Interviewer: A phenylalanine on a strand of Hbs, a bacterial nucleoid protein, sits amid a broad hydrophobic surface. Hbs is our target: MNKTELIDHIAQQADISKAAAGRALDAVIGGVKGTLKKGGSVTLVGFGTFAVGKRTARTGRNPRTGAAIKIKAAKVPKFRPGKALKDALN

The starting design is a 70-residue helical minibinder: QDRPFEEFLRQLPGVDPRDVRAAISAMIKSPDPLATMRAFFAEIVKDMPGDEAEEEQREFLEELERERRQ

Backbone model:
Amino acid sequence: MNKTELIDHIAQQADISKAAAGRALDAVIGGVKGTLKKGGSVTLVGFGTFAVGKRTARTGRNPRTGAAIKIKAAKVPKFRPGKALKDALN
Amino acid sequence: QDRPFEEFLRQLPGVDPRDVRAAISAMIKSPDPLATMRAFFAEIVKDMPGDEAEEEQREFLEELERERRQ
């Protein structure tokens, strides 16, 4: 399933135009990504919670040379499914 | 916590919050919810470098599979 097929599904299931479904989907995607970029979290009721986990910076070693290497800290997205989504998967 | 969701909806520009709620519900109400979630997660991670994007999508799907087995 690609983005266009997802939009068509939403329009059909929600009984709204494809244009409205496309705008709604884009808004949800953009809102979630924007929240994660700010280090926040967002719970989409029934669907789940998107949050930021952190991989901490640290110093490792190149096993071939023994040289110190920097492992960069990163913000990584985390997801926990909500009740309605879990129910739908079972 | 409904307040984070209501605030999230209020901040989305150029859309009817009712359409956004309907879209979220429609993704859950799919005959193949895993397929709809795969497509949605792909959009969430789309701008990450390609190898990181695939890994993050895999982690999202694994979380869904873990919850499904409970």

How do they meet?

Designer: That residue, target Phe47, touches binder Ile24, Met27, Ile28, Met37 and Phe40. Every structure and change in binding here is computed, not measured. Substitutions go into the best binder so far, the parent sequence, which only an improvement replaces.

Interviewer: Is predicted binding better after Val15→Arg and Met37→Phe, or not?

Designer: It's worse. Binder Arg15, in a loop, adds a hydrogen bond to the backbone of target Arg23, and Phe37 still meets target Phe47 and Leu85. Its helix 3 neighbours lose contacts, so the ring may disturb their fit.

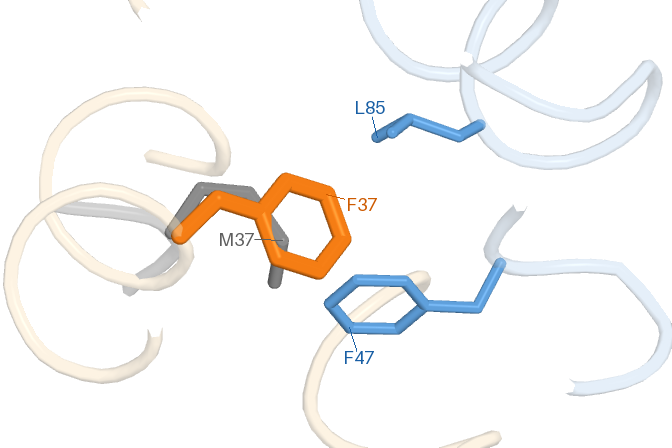
Met37→Phe beside target Phe47 and Leu85, with the old side chain gray, the new one orange and target residues blue. These views use one predicted model apiece and draw its polar contacts as dashes; the text counts only contacts that most of the models share.

Interviewer: After Phe41→Lys and Glu43→Asp, how well is this design expected to bind?

Designer: Less well than before. Binder Phe41 rests against target Phe50 and Phe79, whereas lysine finds no lasting partner, plausibly because charge suits that aromatic patch poorly. The shorter Asp43 keeps target Ile29, loses Lys3 and gains a backbone hydrogen bond with Lys33.

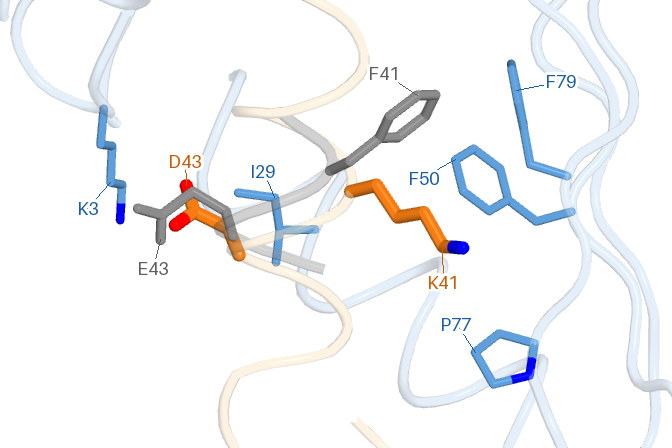
Phe41→Lys and Glu43→Asp with target Lys3, Ile29, Phe50 and Phe79.

Interviewer: Is the design with Phe40→His and Asp47→Glu predicted to bind worse than the parent sequence?

Designer: Yes, far worse, and it cannot be placed reliably on the target. Binder Phe40 normally nestles among target Leu25, Val28, Ile29, Phe47 and Phe50, while binder Asp47 forms a salt bridge with target Lys33. Burying polar histidine is the likelier problem, though neither substitution is isolated.

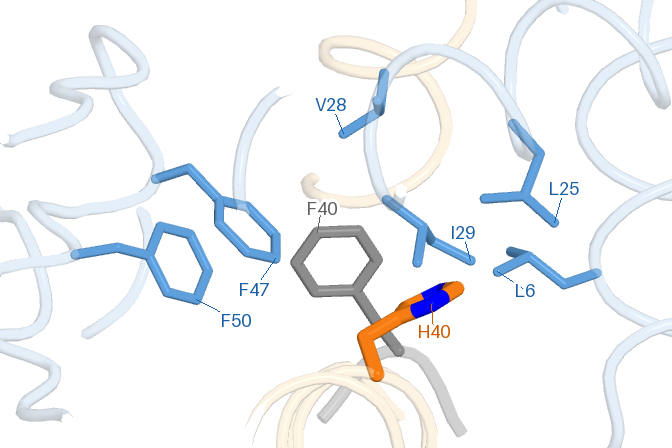
Phe40→His among target Leu25, Val28, Ile29, Phe47 and Phe50.

Interviewer: Classify the predicted effect of Asp19→Phe and Leu34→Phe on binding: increased, decreased or unchanged?

Designer: Essentially unchanged. In helix 2, Phe19 keeps target Ile16 and adds Ala20. Binder residue 34 only grazes target Leu89 either way, so its ring seems to find little to cover.

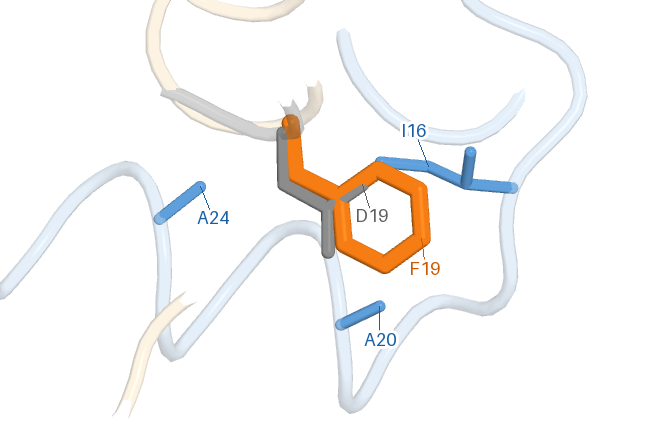
Asp19→Phe near target Ile16, Ala20 and Ala24.

Interviewer: Is modelled binding better after Phe8→Leu and Glu67→Ser, or not?

Designer: Not better; about the same. In helix 1, Phe8 covers target Gly31, Val32, Val42 and Leu44, while leucine merely brushes Gly31 and Thr35. Ser67 gives up the salt bridge to target Lys86. The contacts don't explain why these losses cost so little.

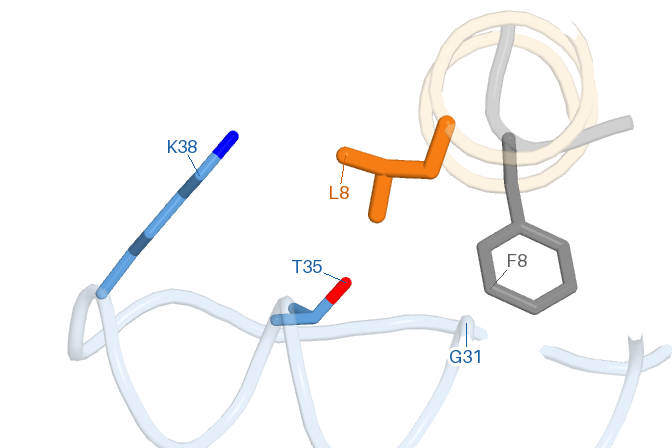
Phe8→Leu near target Gly31, Thr35 and Lys38, with the old binder overlaid on the new pose.

Interviewer: After Glu56→Trp and Arg68→Met, how well does the design bind?

Designer: Far less well, by prediction, with no trustworthy bound arrangement. In helix 4, Glu56 originally touches target Val76, and binder Arg68 touches target Leu89. Tryptophan's bulk or the loss of two charges might be responsible, but there are no new contacts to judge from.

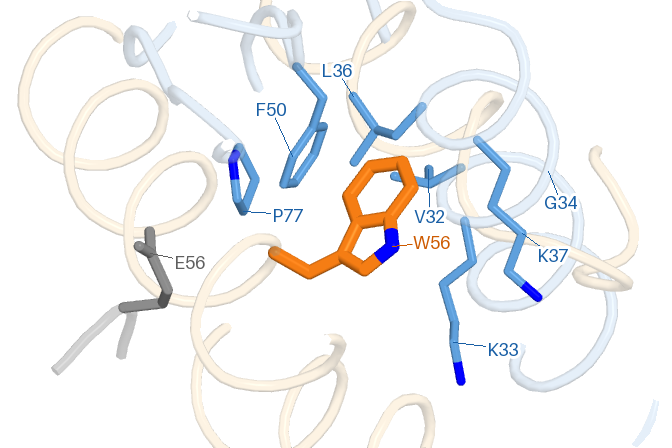
Glu56→Trp overlaid on the earlier pose, near target Val32, Lys33, Leu36, Phe50 and Pro77.

Interviewer: Is the design with Val15→Ser and Leu64→Ile expected to bind worse than the parent sequence?

Designer: No, they're comparable. Ser15 only skims target Arg23 and Ala27, where valine sits snugly. Ile64 keeps target Phe79 and Pro81 but loses Leu85 and Leu89, suggesting that partial hydrophobic coverage suffices there.

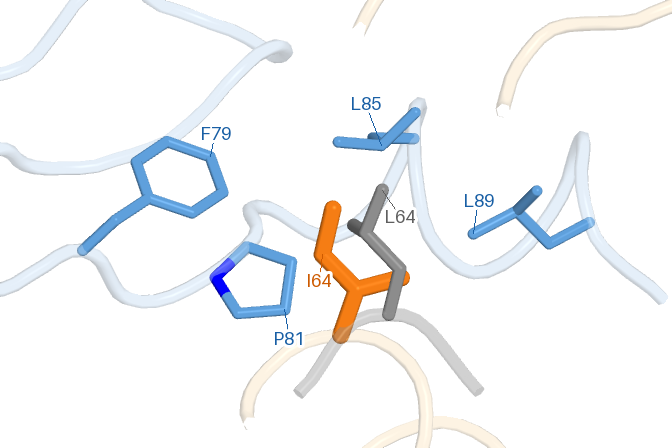
Leu64→Ile with target Phe79, Pro81, Leu85 and Leu89.

Interviewer: With Phe5→Gln and Met27→Leu, is computed binding increased, decreased or unchanged?

Designer: Roughly unchanged. Gln5 still lies against target Leu44 and Val45 and adds a hydrogen bond to the latter's backbone, perhaps offsetting the lost ring. Leu27 stays hydrophobic, keeping target Leu6, Ile10 and Phe47 while losing Leu25.

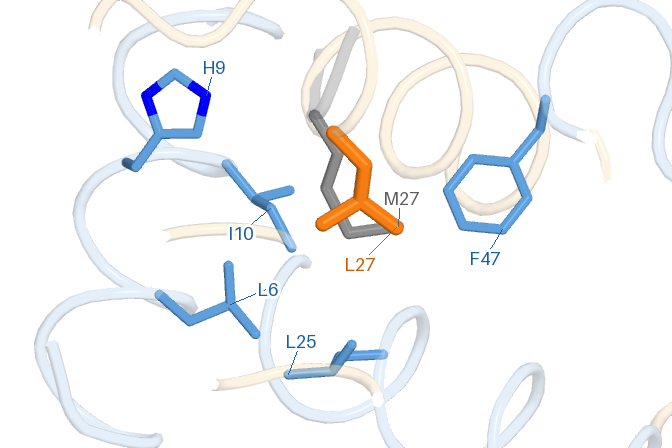
Met27→Leu among target Leu6, Ile10, Leu25 and Phe47.

Interviewer: Is predicted binding better after Phe41→Leu and Glu67→Ala, or not?

Designer: Not better; much the same. Unlike lysine, Leu41 holds target Phe50 and Phe79, so hydrophobicity may matter more than a ring. Ala67 trades the salt bridge with target Lys86 for a backbone hydrogen bond with Asn90, and binder Leu64 loses much of its packing.

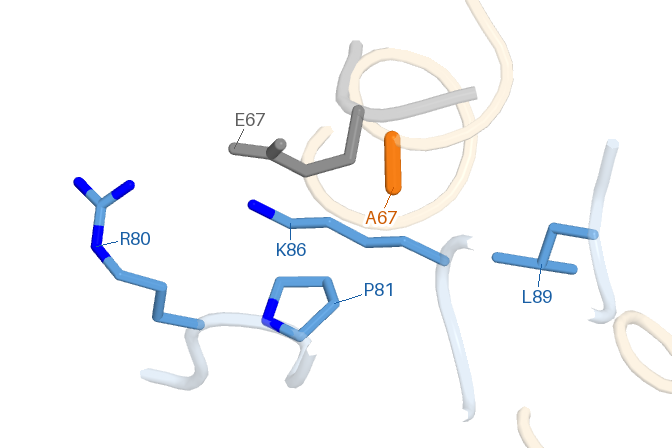
Glu67→Ala near target Arg80, Pro81, Lys86 and Leu89.

Interviewer: After Val20→Leu and Arg68→Ser, how well is the design expected to bind?

Designer: Probably about as well as before. Despite its size, Leu20 in helix 2 keeps only target Ala24, losing Val28. Ser68 retains target Leu89 and adds a backbone hydrogen bond with Asn90, so gains and losses may balance.

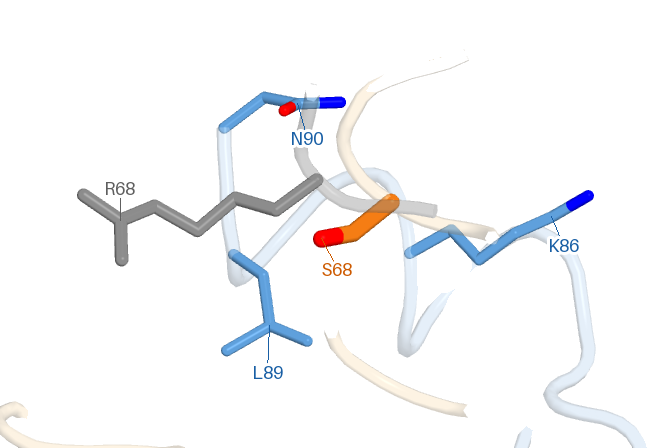
Arg68→Ser beside target Lys86, Leu89 and Asn90.

Interviewer: Is the design with Ile24→Leu and Glu67→Ala predicted to bind worse than the parent sequence?

Designer: No, it's better, and both substitutions carry forward. Leu24 keeps target Leu44 and Phe47 but releases Val28, which binder Phe8 picks up, while binder Ile28 gains target Leu85. Ala67 still touches target Pro81 and Lys86, without the salt bridge. Since Ala67 brings no gain alongside Leu41, repacking around Leu24 is a plausible but unproven cause.

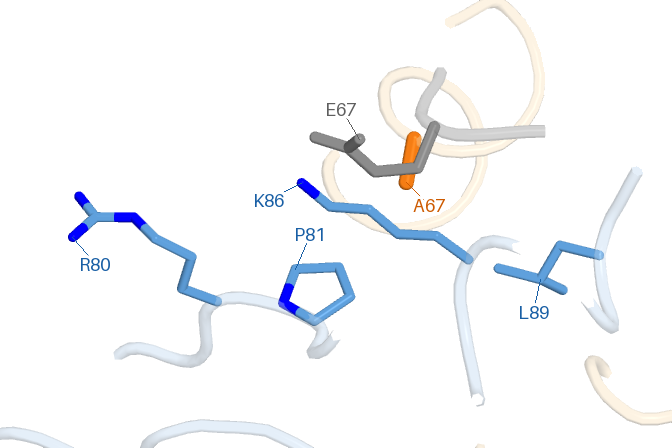
Glu67→Ala with target Arg80, Pro81, Lys86 and Leu89.

Interviewer: How would you classify predicted binding after Phe8→Pro and Glu43→Gln?

Designer: Decreased. Pro8 has no stable contact with the target patch around Val32 and Leu44, whereas Gln43 keeps target Lys3 and Ile29. Leucine also loses most of that patch without evident cost, so proline may additionally distort helix 1.

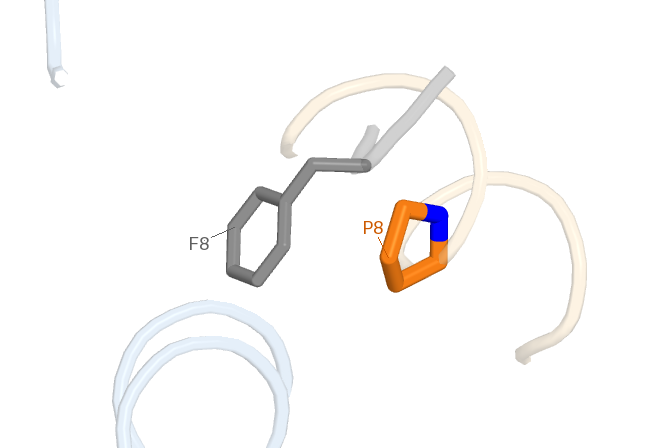
Phe8→Pro with the old binder overlaid on the new pose and no target residue near enough to draw.

Interviewer: Is modelled binding better after Phe8→Trp and Leu34→Met, or not?

Designer: Better, yes, and both join the parent sequence. Trp8 keeps target Val28, Gly31, Val32, Val42 and Leu44 and adds a hydrogen bond to Thr35, which phenylalanine's ring cannot donate. Met34 touches target Leu89, as leucine does. The new bond may explain the gain, although binder Asp2 and Arg3 lose hydrogen bonds to target Thr43 and Ser41.

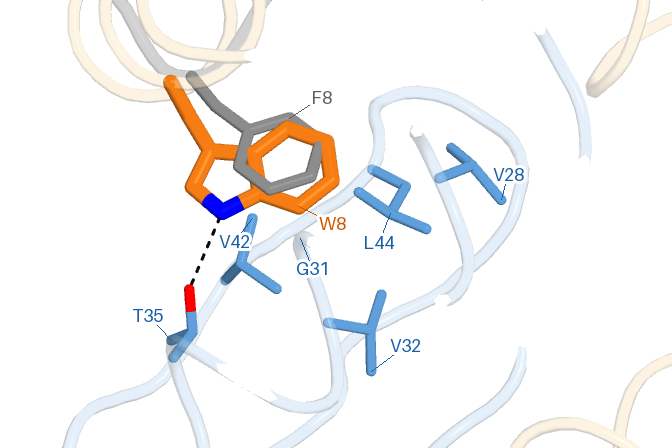
Phe8→Trp among target Val28, Gly31, Val32, Thr35, Val42 and Leu44.

Interviewer: After Asp2→Glu and Ser30→Ala, how well is the design expected to bind?

Designer: Less well than before. Both sit in loops. Glu2 exchanges packing against target Val45 for a hydrogen bond to Thr43, Ala30 settles against target His9, and binder Lys29 loses target Gln13. These small shifts don't clearly explain the decline.

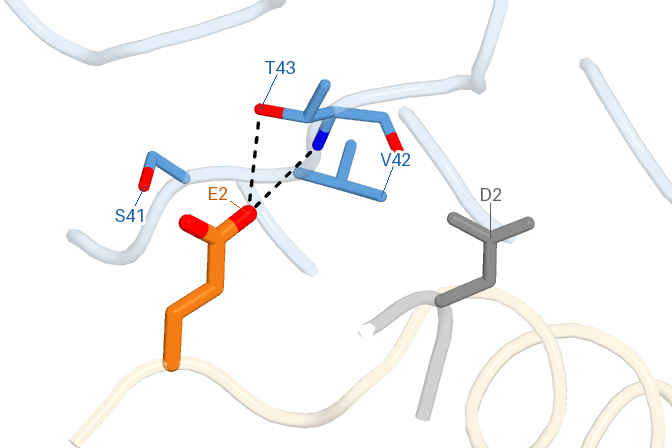
Asp2→Glu near target Ser41, Val42 and Thr43, with the old binder overlaid on the new pose.

Interviewer: Is the design with Ala23→Val and Leu64→Trp predicted to bind worse than the parent sequence?

Designer: Yes, worse. Val23 adds target Ala24 and Leu25 to its contact with Ile10, but its helix 2 neighbours Asp19 and Met27 lose contacts. Trp64 keeps target Phe79 and Leu85 while losing Pro81 and Leu89. Either larger side chain may crowd the fit.

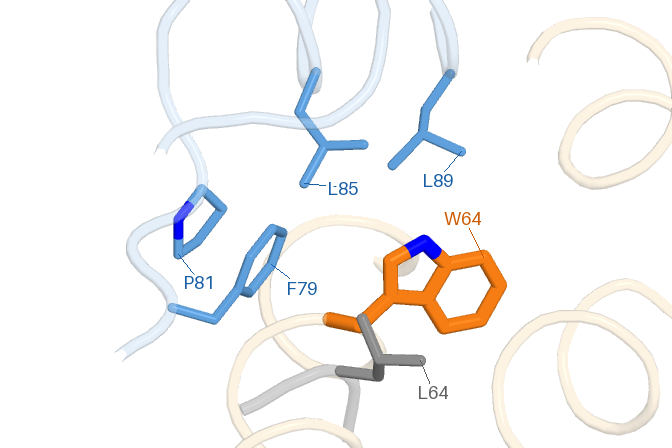
Leu64→Trp with target Phe79, Pro81, Leu85 and Leu89.

Interviewer: With Ile44→Val and Leu64→Val, is computed binding increased, decreased or unchanged?

Designer: About unchanged. In helix 3, Val44 keeps target Val32 but loses Ile29 and Phe50. Binder Val64 keeps target Phe79 and Leu89 but loses Pro81 and Leu85. Smaller hydrophobic residues appear tolerable here.

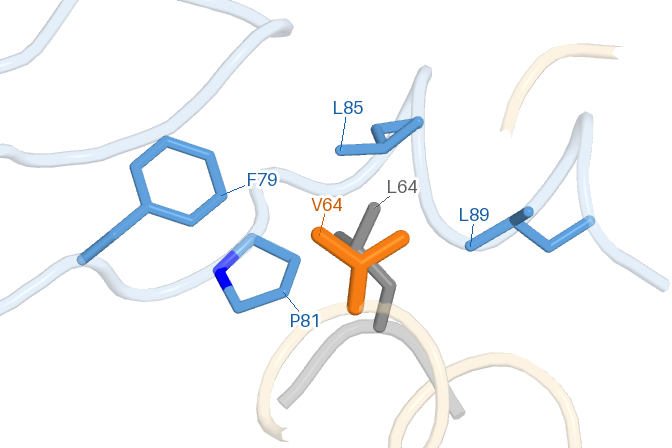
Leu64→Val with target Phe79, Pro81, Leu85 and Leu89.

Interviewer: Which design is best overall?

Designer: The one carrying Phe8→Trp, Ile24→Leu, Leu34→Met and Glu67→Ala. It has a confidently modelled interface and is predicted to bind better than the start: QDRPFEEWLRQLPGVDPRDVRAALSAMIKSPDPMATMRAFFAEIVKDMPGDEAEEEQREFLEELERARRQ

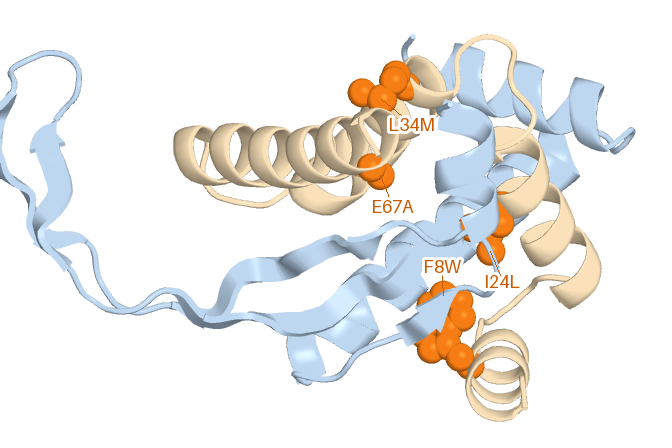
The final complex, with the target pale blue, the binder pale orange and side chains that differ from the start as orange spheres.

Interviewer: What does this target want from a binder?

Designer: The predictions favor broad hydrophobic coverage. Binder Leu24, Met27, Ile28, Met37 and Phe40 surround target Phe47, while binder Phe41, Phe60 and Leu64 cover target Phe79. Tryptophan suits binder position 8, combining packing with a hydrogen bond. Position 41 accepts phenylalanine or leucine, 64 accepts leucine, isoleucine or valine, and 67 needs no salt bridge.

Because substitutions come in pairs, individual credit and blame remain inferences. Still, the predictions argue against proline at binder position 8, polar or charged residues at 40 and 41, and extra bulk at 23, 37, 56 and 64.